Design review of a nanobody against a bacterial periplasmic heavy metal sensor

A glutamate on one of the target's helices was the most distinctive residue of the site: in the starting model, the binder's CDR2 loop both packed against it and hydrogen-bonded to it. The target was a bacterial periplasmic heavy metal sensor, possibly a single domain of it, and the binder was a nanobody of 123 residues. Every structure and binding outcome described here was computed, and none was measured.

Target sequence: MEDGAGSFGVRRPLRFMAHRLELREEQVAELAAILDEMKTERAQAAVDHRRSVGVFADALAGEAFDEKAALEAAASRVKSAERLRDAVVRTLKRTHALLDADQRKQLAYLLRSGQLTI

Starting nanobody: QVQLQESGGGLVQAGGSLRLSCTASGRTDRILSMGWFRQAPGKEREFVATVYRISGSTDYADSVKGRFTISRDNAKNTVYLQMNSLKPEDTAVYYCAAAEGAAFGRAERYDYWGQGTQVTVSS

The two are predicted to dock like this:
Amino acid sequence: MEDGAGSFGVRRPLRFMAHRLELREEQVAELAAILDEMKTERAQAAVDHRRSVGVFADALAGEAFDEKAALEAAASRVKSAERLRDAVVRTLKRTHALLDADQRKQLAYLLRSGQLTI
Amino acid sequence: QVQLQESGGGLVQAGGSLRLSCTASGRTDRILSMGWFRQAPGKEREFVATVYRISGSTDYADSVKGRFTISRDNAKNTVYLQMNSLKPEDTAVYYCAAAEGAAFGRAERYDYWGQGTQVTVSS
């Protein structure tokens, strides 16, 4: 089972990037690790999101609106978003360090053209 | 199979320096990163520093940033930890660790471990 959808907005981000950036095999190995970390972080963010939806639903279901629980769930959403932001920047930084100058320019082009997204 | 051999531990005065070394032998071609963890008496093992083989990217625990530097000699399959401005709270057993996959300082993601070397920082 390959990478699946998520990283950089494509189904098989490792394979796509290896081809379009002309990655050396050793770069592919480290990029795979970088993308796996990002995939893990996105999966955690999805779990956090679903948990917060449950709390919001419970806050709405009772006789009185449970404002305290809703505020805590909303605060948790902010924290989860900050964690995801940090993961995205860390992924980009590590990818930049892995690539050479020509590969970086090509990646920037792919992002600007919409062929890859974050 | 990978084996990690550590060296360089010892006793040092506060404010002093030490340099730890760790050499990997065996099937090392799949190692993506090597790094250091430490464990003080009564505490959980904590991440110290790591370096990636291809990119040279490094990560440090906040407690050691600016004082410790990790470096790597790829030709020798060796990593070094230069420890400067040592404090008594740096006293611990330091463990070398290596990972074939995404580890990023998470101890459970490291595939190989050394036996540890004692670092003691006196007041």

Numbering runs sequentially along each chain and follows no antibody scheme. The glutamate, target E30, met binder Y52, I54 and S55. Nearby, target A33, A97 and L98 offered nonpolar surface, while target E37, E41 and R94 carried charge.

Trial 1 made the binder replacements D59A and R106Y, where D59 in CDR2 had formed a salt bridge with target R94, and R106 in CDR3 another with target E41. Predicted binding went down against the baseline, the best design so far and at this point the starting one. The variant could not be placed reliably. Removing both charges plausibly cost the salt bridges, but the effects could not be separated.

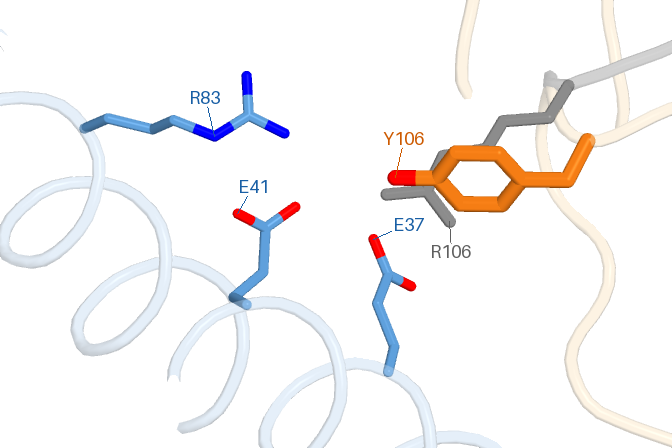
R106Y, with the old side chain in gray, the new one in orange, and target E37, E41 and R83 in blue. Dashes in these pictures mark polar contacts in a single prediction; only those that persist from model to model count as bonds in the text.

Trial 2 made I54L in CDR2, where isoleucine had rested against target E26 and L98 and shared a backbone hydrogen bond with E30. The replacement was predicted to weaken binding. No dependable complex emerged, so contacts could not explain the cost of so mild a change in branching.

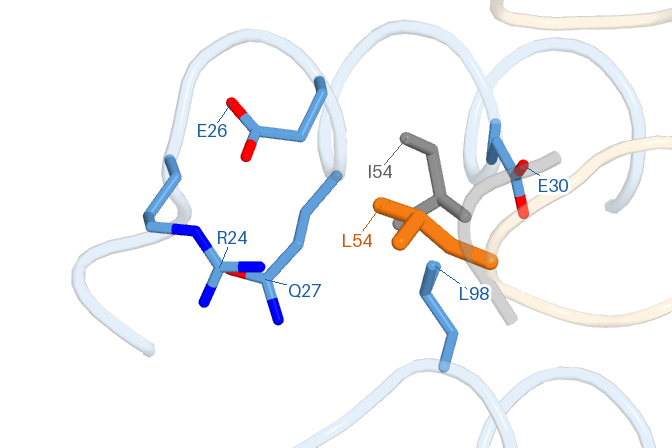
I54L beside target E26, E30 and L98.

Trial 3 paired I54F, at the same contact with target E26 and L98, with R109Q in CDR3, whose arginine had only grazed target D36 and T40. Were the binder to take on both, the expected result would be a loss of binding. The pose was uncertain. The ring may have been too bulky for position 54, though the lost charge could also have mattered.

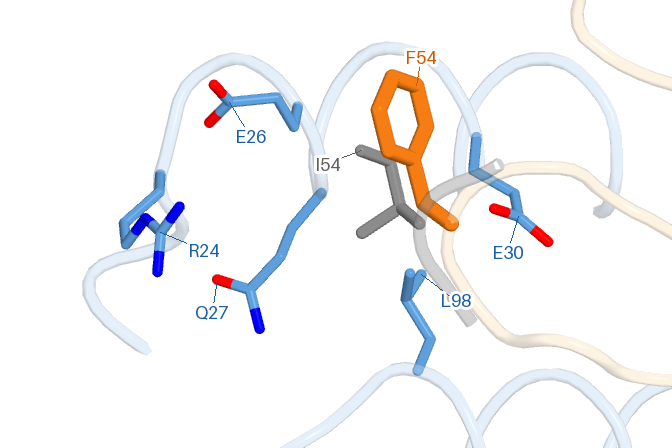
I54F near target E26, E30 and L98.

Trial 4 combined L32V in CDR1 with R53N in CDR2. The leucine had lain against target A29, and the arginine had brushed target E26 and E30. With these in place, the binder underperformed the baseline in the prediction. No trustworthy pose showed why, although the shorter valine may have reached the helix less well.

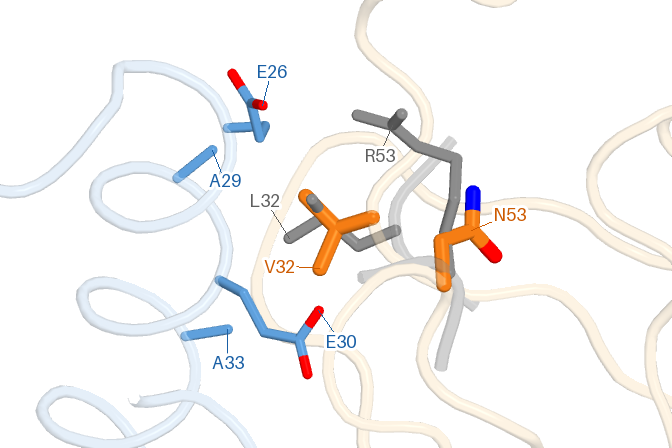
L32V and R53N with target E26, A29, E30 and A33.

Trial 5 made Y52W, S57F and R106E. Binder Y52 had packed against target E30, S57 had lightly touched R94 and A97, and R106 had paired with E41. Applied together, they yielded a looser predicted binder. Its position on the target was unresolved. A glutamate facing E41 could have been repelled, and the larger rings could have crowded CDR2.

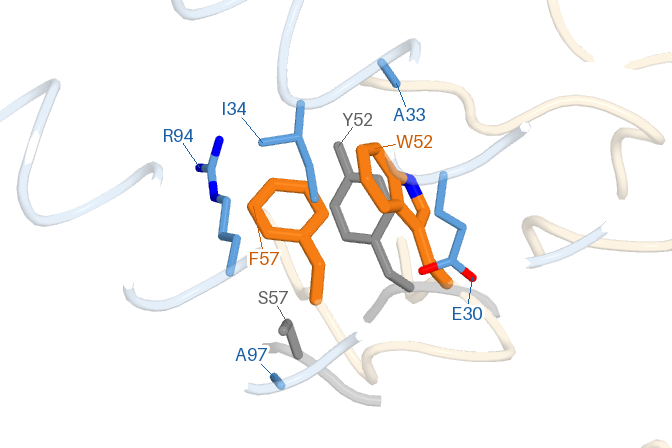
Y52W and S57F with target E30, I34, R94 and A97.

Trial 6 made F104W in CDR3, where phenylalanine had lain against target A33, E37 and R94. Computed binding went up, and this design became the baseline. Tryptophan kept E37 and R94 but gave up A33, and binder R106 now paired with target E37. The broader ring may have covered the aliphatic stems of the charged side chains better, though the contacts alone did not explain the gain.

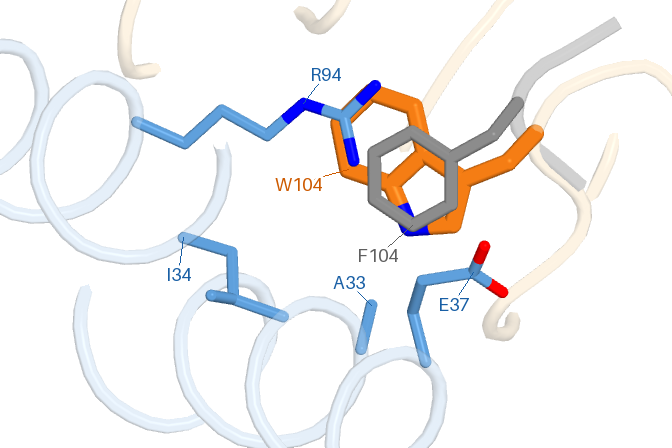
F104W among target A33, I34, E37 and R94.

Trial 7 made I54Y, replacing the isoleucine that sat against target E26 and L98. This was predicted to weaken binding greatly, and no reliable pose was found. Since the replacement came alone, it suggested that this spot had little room for an aromatic ring, in keeping with trial 3.

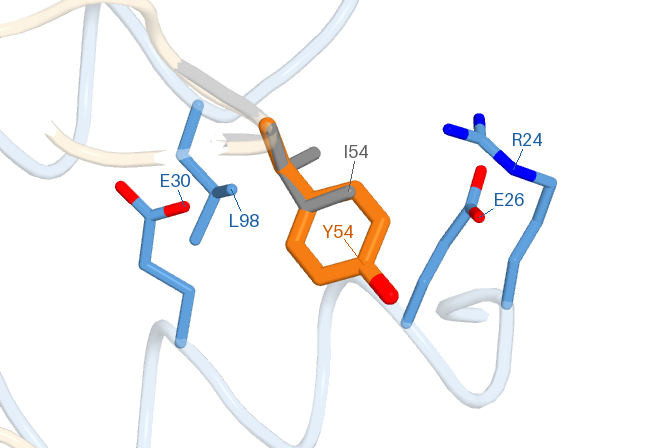
I54Y, overlaid on the earlier design's pose, with target E26, E30 and L98.

Trial 8 changed consecutive CDR2 residues through R53Y, I54K and S55N. R53 had skimmed target E26 and E30, I54 had contacted E26, E30 and L98, and S55 had hydrogen-bonded to E30 while touching A97 and L98. Were the binder to adopt all three, the predicted result would be a large loss of binding. The complex was poorly defined. Disruption of the close fit around E30 was a likely cause, but no single replacement could be blamed.

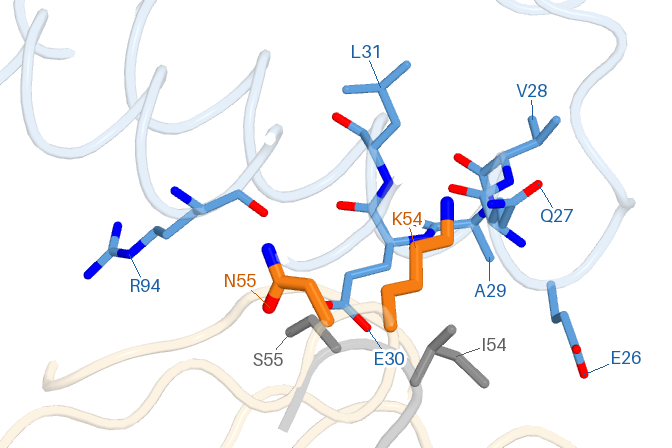
S55N and I54K, overlaid on the earlier design's pose, with target E26, E30 and R94.

Trial 9 made S55A, W104Y and R106Y. The serine had hydrogen-bonded to target E30, the tryptophan had covered E37 and R94, and the arginine had formed a salt bridge with E37. With these in place, the modelled binder fell far short of the baseline and had no settled pose. Losing the serine hydroxyl, the larger ring and the positive charge together probably loosened both loops.

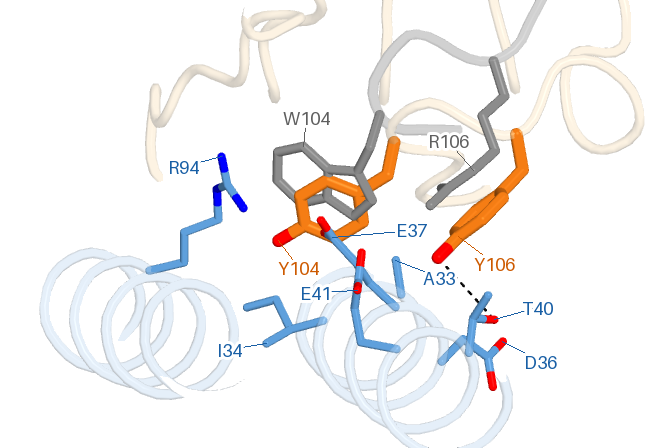
W104Y and R106Y with target E37, E41 and R94.

Trial 10 made E100K at a CDR3 position with no consistent target contact. The replacement yielded a binder computed to be about equivalent to the baseline, and it was not kept. Lysine found no steady partner either, which probably explained why reversing the charge mattered so little.

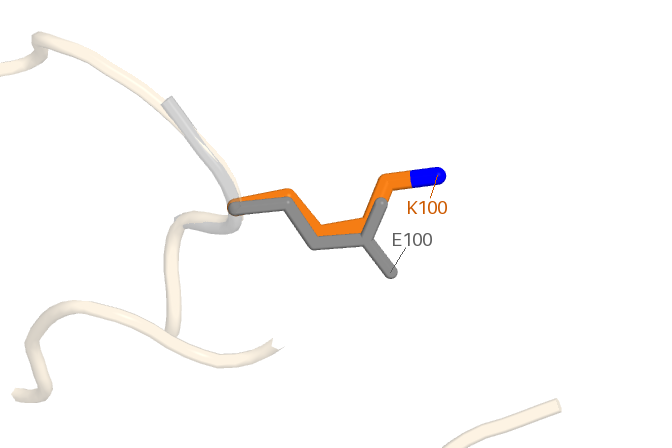
E100K, with no target residue close enough to be drawn.

Trial 11 made I54L again, now alongside W104, with the isoleucine still contacting target E26, E30 and L98. Predicted binding was about flat, and the baseline stayed. Leucine preserved those contacts and added packing against target Q27 and E30. Binder S57 and T58 engaged target R94 and W104 regained A33, but the salt bridges of binder D59 and R106 disappeared. Gains and losses may have cancelled, and the contrast with trial 2 suggested that tolerance for leucine depended on the rest of the binder.

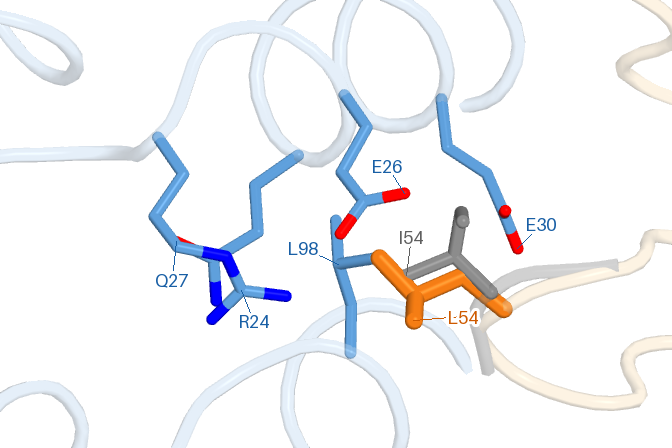
I54L with target E26, Q27, E30 and L98.

Trial 12 made S57E, D59Y and W104H. All three old residues had bordered target R94: S57 lightly, D59 through a salt bridge, and W104 through packing that extended to E37. The combination was predicted to weaken binding sharply. It gave no credible pose, so disturbance of the surroundings of R94 remained an inference.

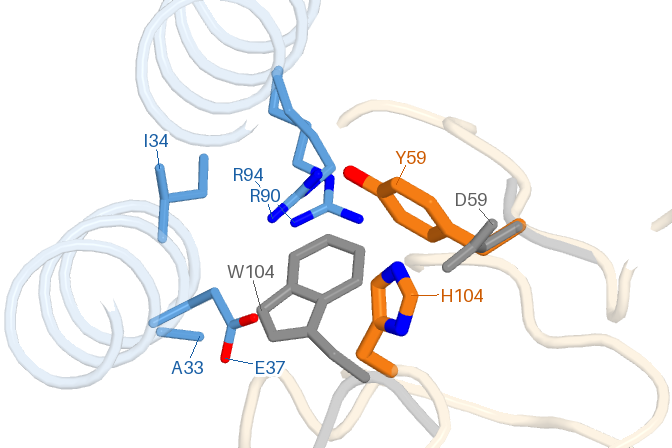
W104H and D59Y, overlaid on the earlier design's pose, with target E37, R90 and R94.

Trial 13 made Y52L, E100K and A103P. The tyrosine had leaned on target E30, while neither CDR3 residue had held a steady contact. Were the binder to take on this set, the expected result would be a large improvement in binding, and all three were carried into the baseline.

Binder L52 reached target I34 and R94 as well as E30, and P103 made a backbone hydrogen bond to R94. Binder I54 gained packing against E30, S57 gained it against R94, and T58 formed a backbone hydrogen bond to K93. Packing was lost between binder L32 and target A29, A102 and D36, and W104 and E37. The smaller leucine may have let the binder settle closer, while proline may have stiffened CDR3 in a useful shape. K100 still lacked a partner and had been neutral alone, which pointed toward the other two replacements without separating them.

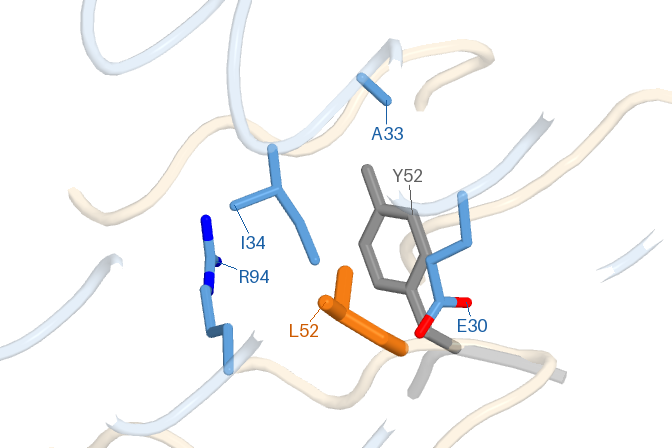
Y52L with target E30, A33, I34 and R94.

Trial 14 made L32I and G105D. Binder L32 by then only grazed target A29, E30 and A33, and G105 in CDR3 had no regular contact. With both in place, the binder was predicted to outperform the baseline, and it took over that role. I32 packed against target E30 and A33. D105 formed a salt bridge with target R83, despite lying near the like charge of E41, and binder D59 gained one with target R90. Better packing, new charge pairing or both could have produced the gain.

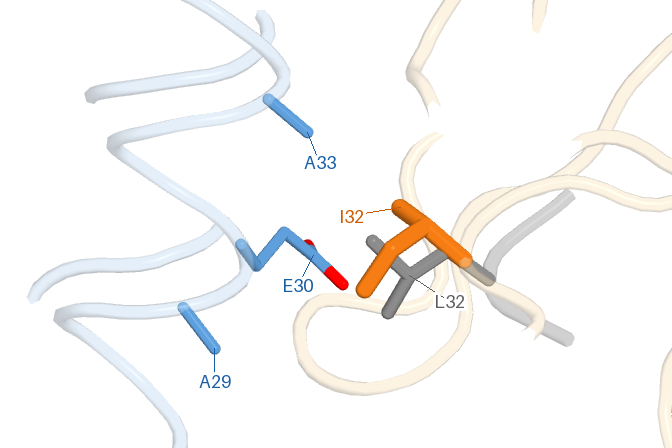
L32I with target A29, E30 and A33.

Trial 15 made T58K in CDR2, where threonine had a backbone hydrogen bond to target K93. This yielded a binder of about the same predicted strength, and the baseline was unchanged. Lysine retained the bond, as might be expected of a contact that did not depend on the side chain.

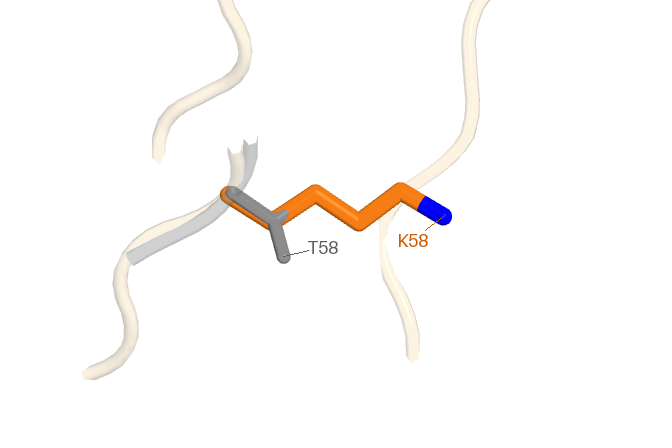
T58K, with no target residue near enough to be drawn.

Trial 16 made I54F, S57R and D105Q. The isoleucine had packed against target E26, E30 and L98, the serine had touched R94, and the aspartate had paired with R83. Computed binding went far down, and the variant could not be positioned with confidence. An aromatic ring at 54, a positive charge beside R94 and the loss of the acid facing R83 were all plausible contributors.

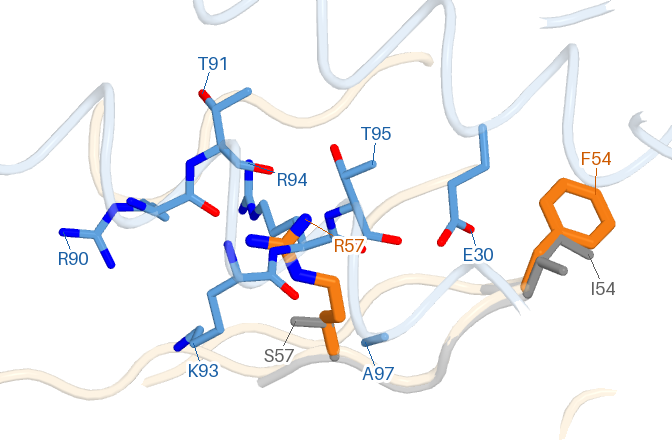
I54F and S57R, overlaid on the earlier design's pose, with target E30, K93, R94 and A97.

The best design overall came from trial 14 and carried L32I, Y52L, E100K, A103P, F104W and G105D. It was predicted to bind far better than the starting nanobody, and its interface was modelled with confidence.

Final nanobody: QVQLQESGGGLVQAGGSLRLSCTASGRTDRIISMGWFRQAPGKEREFVATVLRISGSTDYADSVKGRFTISRDNAKNTVYLQMNSLKPEDTAVYYCAAAKGAPWDRAERYDYWGQGTQVTVSS

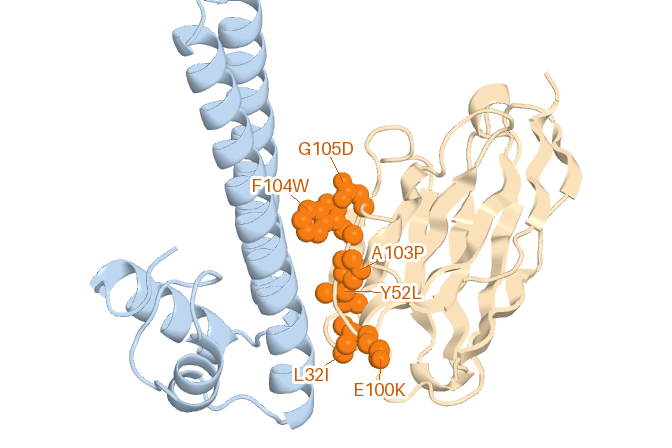
The whole final complex, with the target in pale blue, the binder in pale orange and the side chains that differ from the start as orange spheres.

The predictions favored compact side chains around target E30. These were aliphatic residues at binder positions 32, 52 and 54, with a serine at 55 that hydrogen-bonded to the glutamate beside target A97 and L98. Target R94 formed a second anchor, held by binder L52, S57 and D59 and by backbone hydrogen bonds involving A102 and P103. Tryptophan at 104 was the only replacement predicted to help on its own, and in the final model it lay against target R83 and R90.

The favored design also matched the site's charges, with binder D59 facing target R90, K93 and R94, D105 facing R83, and binder R106 and R109 facing target E41 and E37 respectively. The predictions argued most directly against an aromatic ring at 54. They also disfavored large side chains at 57, replacing S55 and removing the paired charges, although those warnings came only from combined replacements with uncertain poses.